Engineer: The target is a ubiquitin-like domain-containing protein from Bilateria.

Target sequence: QINLKLILVSGKTKEFLFYPSDCVGVITQHVYENWPSGWSDEVLPPRNILRLIYQGRFLHGNVTLGALHLHPGSTTVMHLVMREQLPEPNYQGLV

Starting minibinder: SREEVVRAMLELGEELAKEYGLEPSEEFMRRVLRMVENNEEGVSEEEAKILLKAIVLQMKYEAEQ

Co-folded model of the target and the binder:
């Protein structure tokens, strides 16, 4: 299993174990369904869309941990953000 | 435009570095530029702020290792 250390924008962290076959969509759903008690003061809005940031980019939901060449037995840091809905990247969002 | 996005991200990155008590370092600026390269499809201003904050948090995490 691969150890992910997730860091919130607030700076809070929590570690989770996943398999290399797990995609980002599965990971974010699992974290949403198993929200750590230490994050209880974070707002978790209904049907919120969680996103992962790794190496300076948002990860697509279909990306697996295996596709990122992550190794069991080491800790990988990713940043977890909460978004209600994200627009398509092709739109200019800098207005 | 891409040029405007790069300029905006560098300005925000500089402000965030100062907010966390960090001088704008060559390494921080390099990571900001790499972030821009890795997001060729473009990002919203809100997404850019989140990505920049993530760079700062990552560098603080690395300093603790």
């Amino acid at each position: 299993q691969i150890n992910l250390k997730l860091i919130l924008v607030s700076g809070k962290t929590k570690e989770f174990l996943f398999y290399p076959s797990d995609c980002v969509g599965v990971i974010t759903q699992h974290v949403y369904e198993n929200w750590p008690s230490g994050w209880s003061d974070e707002v978790l809005p209904p049907r919120n869309i969680l996103r992962l940031i790794y190496q300076g980019r948002f990860l697509h939901g279909n990306v697996t941990l295996g596709a990122l060449h992550l190794h069991p037995g080491s800790t990988t840091v990713m940043h977890l953000v909460m978004r209600e809905q994200l627009p398509e990247p092709n739109y200019q969002g800098l207005v | 435009s891409r040029e405007e996005v790069v300029r905006a991200m560098l300005e925000l990155g500089e402000e965030l570095a100062k907010e966390y008590g960090l001088e704008p370092s060559e390494e921080f600026m390099r990571r900001v530029l790499r972030m821009v390269e890795n997001n060729e499809e473009g990002v919203s201003e809100e997404e850019a702020k989140i990505l920049l904050k993530a760079i700062v948090l990552q560098m603080k995490y690395e300093a603790e290792q």

Analyst: Every structure and binding outcome here is computed, not measured.

Engineer: In round 1, does Ala54Ile + Tyr61Trp strengthen the binder's hold on the target?

Analyst: No, predicted binding gets weaker. In the starting design, our template, both positions lie on helix 3. Ala54 sits against the target's Ile53 and His79, and Tyr61 against its Lys5 and Ile7. The variant has no reliable placement, perhaps because one or both larger side chains crowd the target's strands.

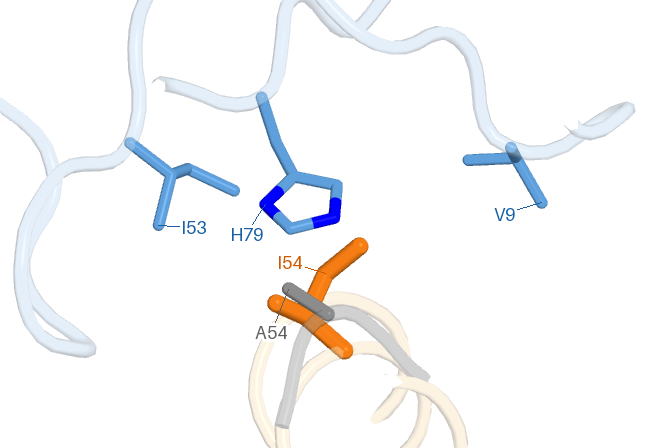
Ala54Ile near target Val9, Ile53 and His79, with the old side chain gray, the new one orange and target residues blue. These views use one predicted model apiece and draw its polar contacts as dashes; the text counts only contacts that most of the models share.

Engineer: Does Asn38Asp + Glu41Phe make a weaker binder?

Analyst: No, predicted binding is about unchanged. Asn38, on helix 2, hydrogen-bonds to the backbone of target Gln55, whereas Asp38 forms a salt bridge with target Arg57. Loop position 41 makes no steady contact either way. The binder shifts, losing Met35's contact with target Gly56 and Ala54's backbone hydrogen bond to target His79, which may offset the new bridge.

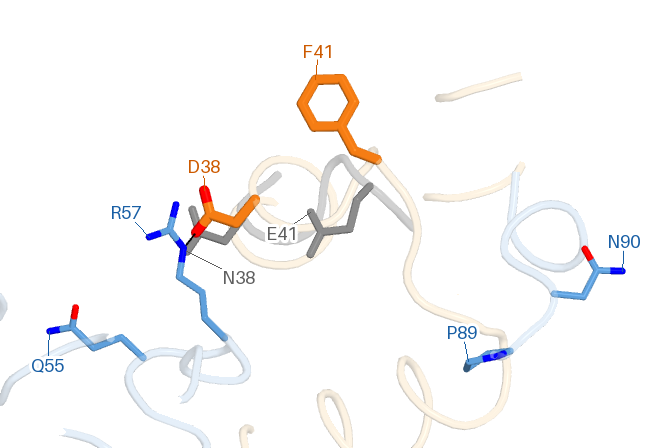
Asn38Asp + Glu41Phe near target Gln55, Arg57, Pro89 and Asn90.

Engineer: Would Glu41Lys + Leu51Ala bind any differently from the template?

Analyst: Yes, far more weakly in the prediction, with no dependable pose. Leu51, on helix 3, nestles among target Ile53, Arg57 and Phe58, so alanine plausibly leaves a hollow there. Glu41 has no steady partner, though its charge reversal could also contribute.

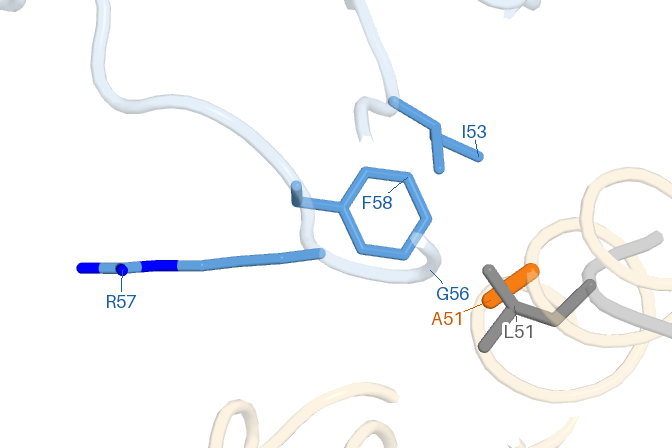
Leu51Ala near target Ile53, Gly56, Arg57 and Phe58.

Engineer: Which binds more strongly, Asn38Asp + Leu57Tyr or the template?

Analyst: The template is predicted to, and the variant's position is uncertain. Asp38 was tolerated in round 2, so suspicion falls on Tyr57. The binder's Leu57, on helix 3, rests against target Val9, where a rigid ring may not fit.

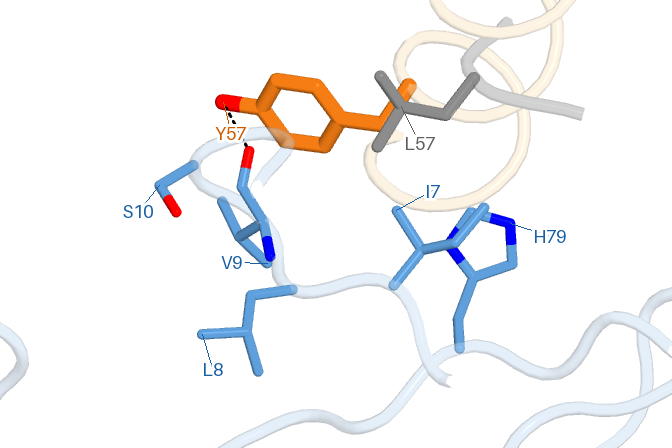
Leu57Tyr near target Ile7, Leu8, Val9, Ser10 and His79.

Engineer: Does Leu57Trp + Tyr61Phe strengthen binding?

Analyst: No, modelled binding weakens, and no convincing arrangement emerges. Tryptophan puts another large ring beside target Val9, while phenylalanine removes the hydroxyl near target Lys5 and Ile7. Either could be responsible.

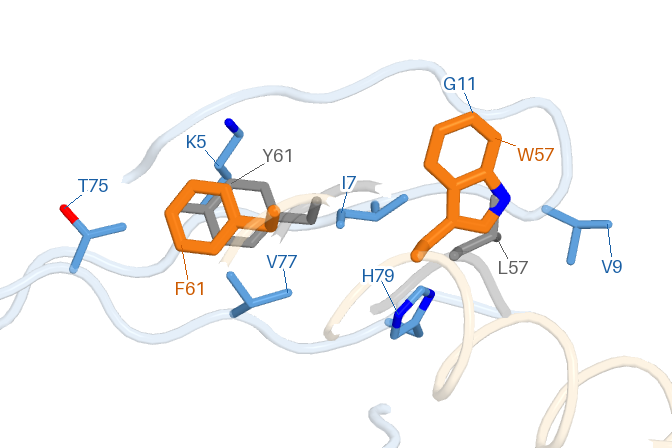
Leu57Trp + Tyr61Phe near target Lys5, Ile7, Val9, Val77 and His79.

Engineer: Does Val43Leu + Ala54Glu weaken it?

Analyst: Yes, it is predicted to be far weaker, without a trustworthy pose. Binder Val43 lies in a loop with no steady target contact. Glu54 seems the likelier problem, since it brings both bulk and charge to alanine's place against target Ile53 and His79.

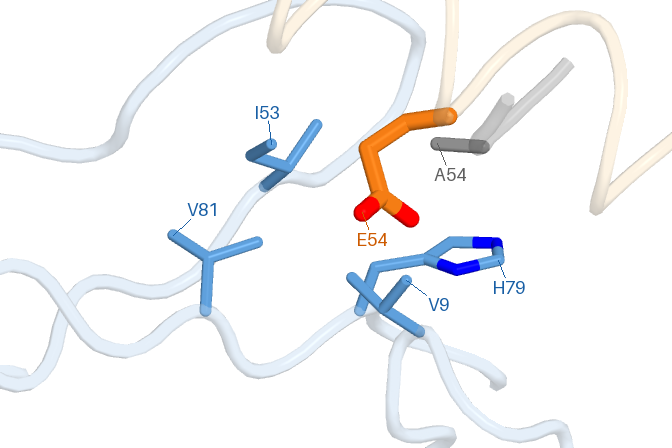
Ala54Glu near target Val9, Ile53, His79 and Val81.

Engineer: Would Val43Leu + Glu47Met make any difference in round 7?

Analyst: Yes, it is expected to bind more weakly, and its placement is unresolved. Glu47, on helix 3, lies against target Phe58. Methionine might suit that ring, but it gives up a negative charge near the target's arginines. Leu43 appears in both this setback and the previous one, so it may share the blame.

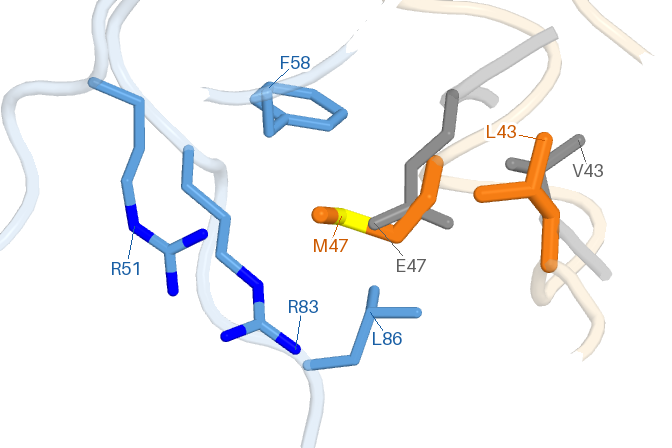
Glu47Met + Val43Leu near target Arg51, Phe58, Arg83 and Leu86.

Engineer: How does Ala8Arg + Ile50Leu rank against the template?

Analyst: The variant appears far stronger in the prediction and becomes the template. Position 8, on helix 1, has no steady target contact before or after. Leu50, on helix 3, meets target Phe58 and Val81 just as isoleucine did, so the contacts don't explain the gain. Leucine may fit that hydrophobic patch or the helix better, but neither mutation is tested alone.

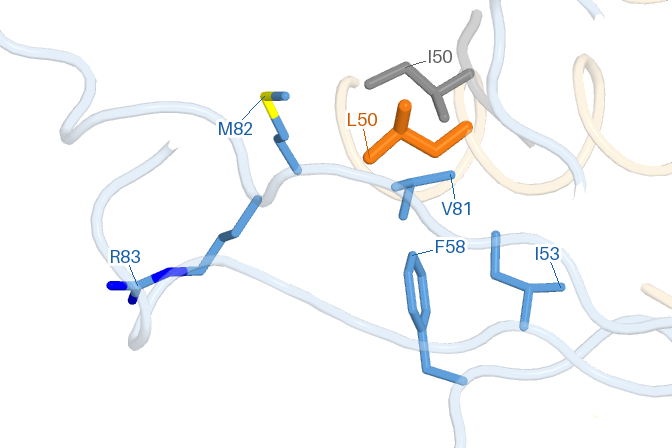
Ile50Leu near target Ile53, Phe58, Val81, Met82 and Arg83.

Engineer: Does Ala54Met + Gln58Leu strengthen binding from there?

Analyst: No, computed binding is far weaker, and the binder finds no clear seat. Methionine enlarges the side chain facing target Ile53 and His79. Leucine cannot make the hydrogen bond that Gln58, a helical turn further on, offers that same histidine. Crowding and a lost polar partner may both count.

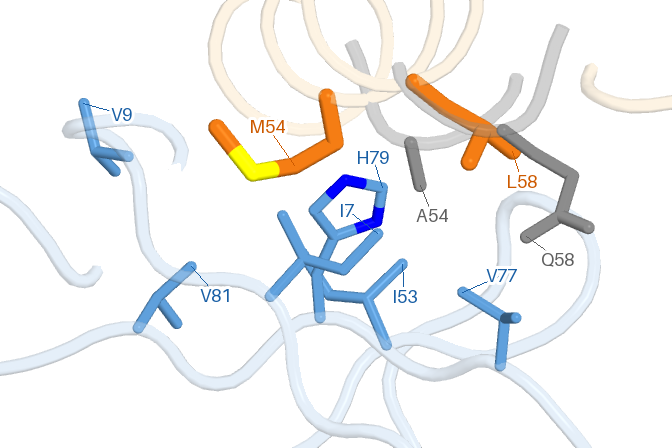
Ala54Met + Gln58Leu near target Val9, Ile53, Val77 and His79.

Engineer: Is Glu46His + Leu50Met a weaker binder?

Analyst: No, it is predicted to be about the same, and the template stays. The pose shifts, and His46 on helix 3 reaches target Glu84, where the binder's glutamate had no steady partner. Met50 keeps target Val81 but loses Phe58. The gain and loss may cancel.

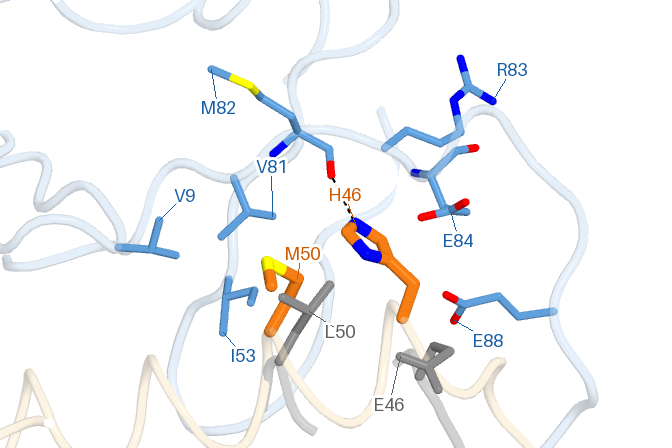
Leu50Met + Glu46His near target Ile53, Val81, Arg83 and Glu84.

Engineer: Would Glu46Gly + Ala54Ser bind differently?

Analyst: No, essentially no differently in the model, so neither is kept. Gly46, like the glutamate, has no steady target contact. The binder shifts, but Ser54 still sits against target Ile53 and His79, and a backbone hydrogen bond to His79 returns. Serine is close to alanine in size, which suggests that smallness is what this spot needs.

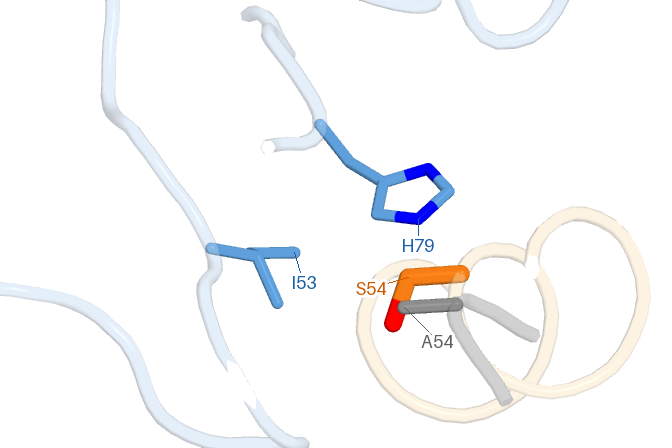
Ala54Ser near target Ile53 and His79.

Engineer: Which is stronger, Ala54Tyr + Leu57Trp or the template?

Analyst: The template, by a wide predicted margin, and the variant cannot be placed with confidence. Large rings replace the alanine against target Ile53 and His79 and the leucine against target Val9. They probably hold helix 3 off the surface.

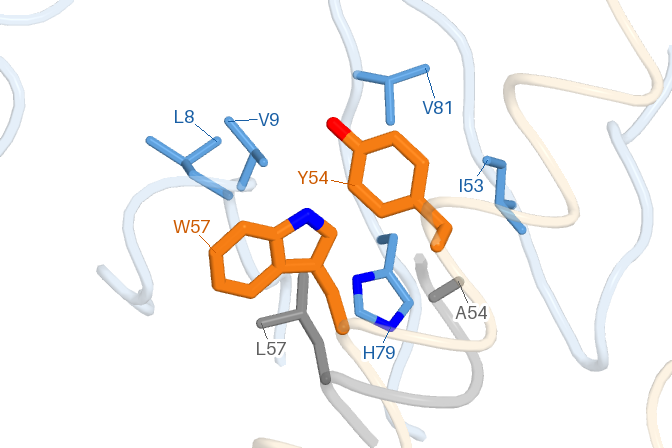
Ala54Tyr + Leu57Trp near target Val9, Ile53, His79 and Val81.

Engineer: In round 13, does Tyr20Phe + Glu47Gln strengthen binding?

Analyst: No, predicted binding gets weaker. Position 20, on helix 1, only grazes target Val9 with either ring. In the current template, Glu47 forms a salt bridge with target Arg51. Gln47 keeps the contact with target Phe58 but loses that bridge, the likeliest cost, although Tyr20's hydroxyl goes too.

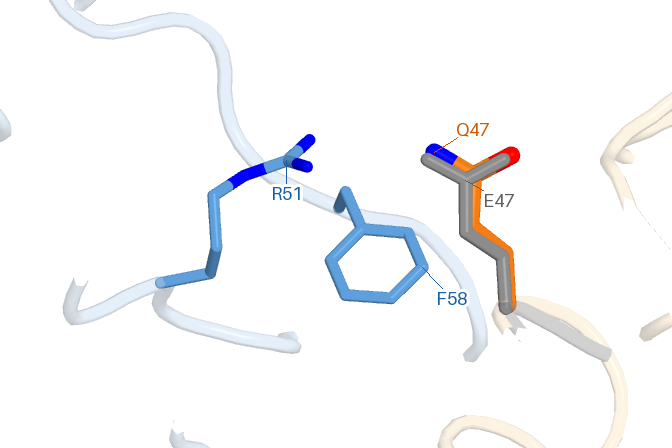
Glu47Gln near target Arg51 and Phe58.

Engineer: Does Glu47Ala + Lys53Glu weaken binding?

Analyst: Yes, greatly, according to the prediction, and the binder adopts a different pose. Ala47 loses target Arg51 and Phe58 and lies against Gly56 instead. Binder Lys53, on helix 3, only brushed target Val9, while Glu53 pairs with target Arg83. The new salt bridge apparently cannot make up for the arrangement that is lost.

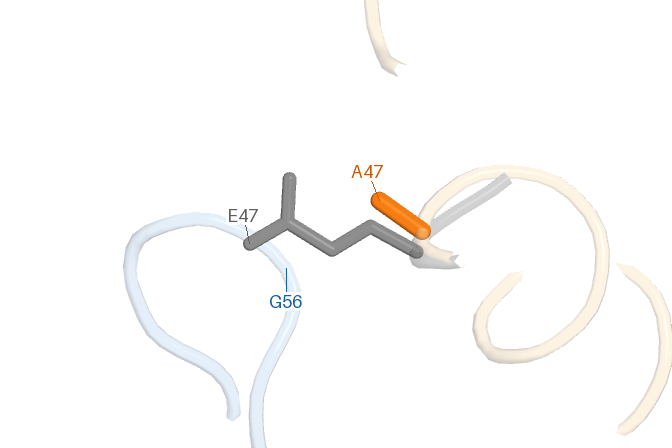
Glu47Ala near target Gly56, with the old binder laid onto the new pose.

Engineer: Would Leu50Val + Tyr61Phe change anything?

Analyst: Yes, it is expected to bind far more weakly, with no settled pose. Valine may be too short to reach target Phe58 and Val81 as Leu50 does. Tyr61 now lies against target Lys5, Ile7 and Val77 and hydrogen-bonds to Lys5, a bond that phenylalanine's side chain cannot make.

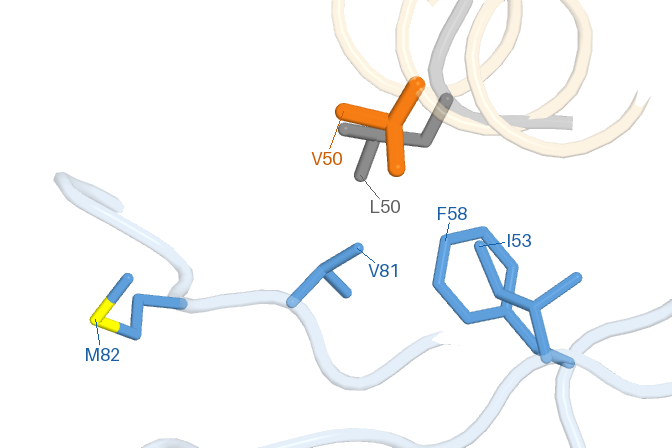
Leu50Val near target Ile53, Phe58, Val81 and Met82.

Engineer: Rank Glu45Arg + Leu57Val against the template.

Analyst: The variant is predicted to be stronger and takes over as the template. Val57 keeps target Val9 and adds His79, suggesting that a compact side chain lets the helix settle closer. Arg45, on helix 3, just skims target Glu88, where glutamate had no steady contact. Elsewhere, binder Val43 gains target Leu94 and Tyr61 loses target Val77. The credit belongs to the pair.

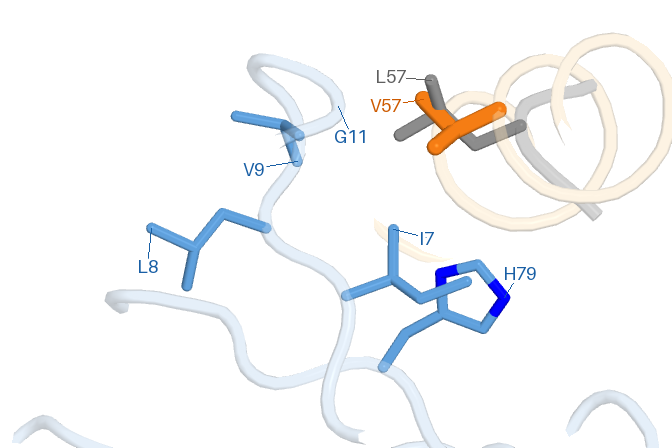
Leu57Val near target Ile7, Leu8, Val9, Gly11 and His79.

Engineer: Does Gln58Glu + Tyr61His strengthen binding?

Analyst: No, modelled binding gets far weaker. Gln58's hydrogen bond to target His79 gives way to a glancing contact from glutamate. His61 loses tyrosine's hydrogen bond to target Lys5 and its packing against Lys5 and Ile7, and merely brushes Thr13. This end of helix 3 seems to lose its grip.

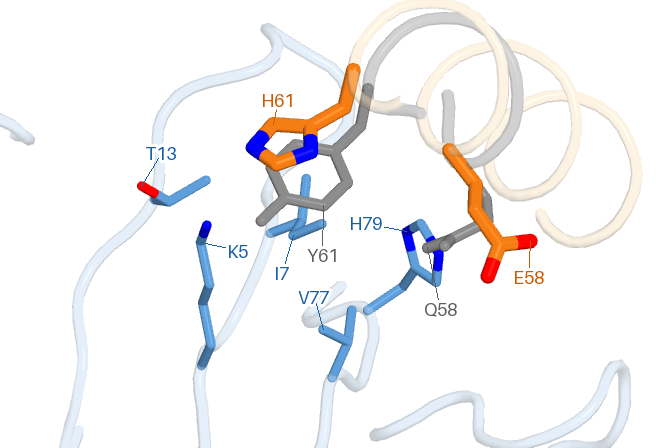
Tyr61His + Gln58Glu near target Lys5, Ile7, Thr13, Val77 and His79.

Engineer: Does Asn38Arg + Glu47Asp make a weaker binder?

Analyst: No, a stronger one in the prediction, and both mutations are kept. Arg38 retains the hydrogen bond to target Gln55's backbone, lies along Gln55 and Arg57, and adds a backbone hydrogen bond to Arg57. Asp47 stays against target Phe58 and switches its salt bridge from target Arg51 to Arg83. Binder Met35 regains target Gly56, while Val43 loses target Leu94. The wider loop contact and the preserved charge may both help.

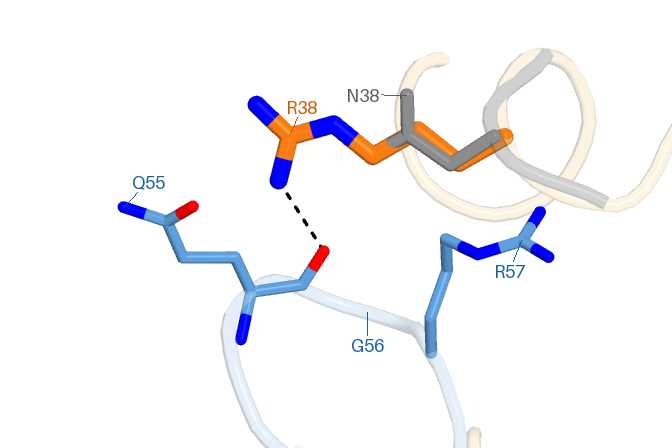
Asn38Arg near target Gln55, Gly56 and Arg57.

Engineer: Which design comes out best overall?

Analyst: That one, which carries Ala8Arg + Asn38Arg + Glu45Arg + Glu47Asp + Ile50Leu + Leu57Val. It is predicted to bind far more strongly than the starting design, with a confidently modelled interface.

Its sequence is: SREEVVRRMLELGEELAKEYGLEPSEEFMRRVLRMVERNEEGVSREDAKLLLKAIVVQMKYEAEQ

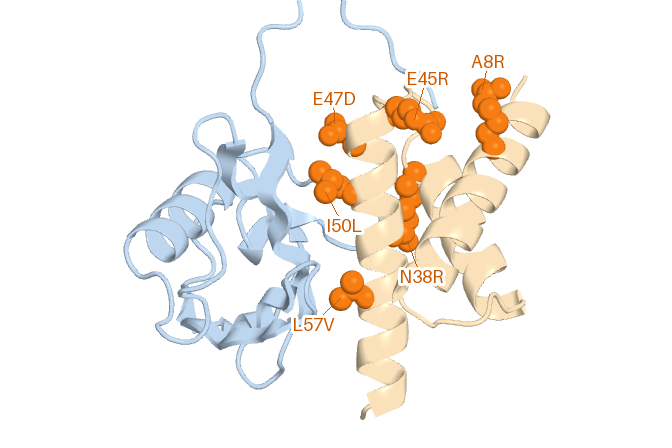
The whole final complex, with the target pale blue, the binder pale orange and side chains that differ from the start as orange spheres.

Engineer: So what does this target want from a binder?

Analyst: The predictions favor a close-fitting helix 3 across the target's strands, though paired mutations make each preference an inference. They favor leucines at binder positions 50 and 51, covering target Ile53, Phe58 and Val81. Position 54 should stay small, alanine or serine, against target Ile53 and His79, and position 57 does best as a compact valine beside target Val9.

Around that core, they favor an acid at binder position 47 to pair with target Arg51 or Arg83, Gln58 to hydrogen-bond with target His79, and Tyr61 for both packing and a hydrogen bond at target Lys5. Binder Met35, Arg38, Asn39 and Glu41 hold the target's loop from Gln55 to Arg57.

In the binder, the predictions argue against bulk at 54, aromatic rings at 57, shortening 50 or 51, removing the charge at 47, and replacing Gln58 or Tyr61, even with close relatives.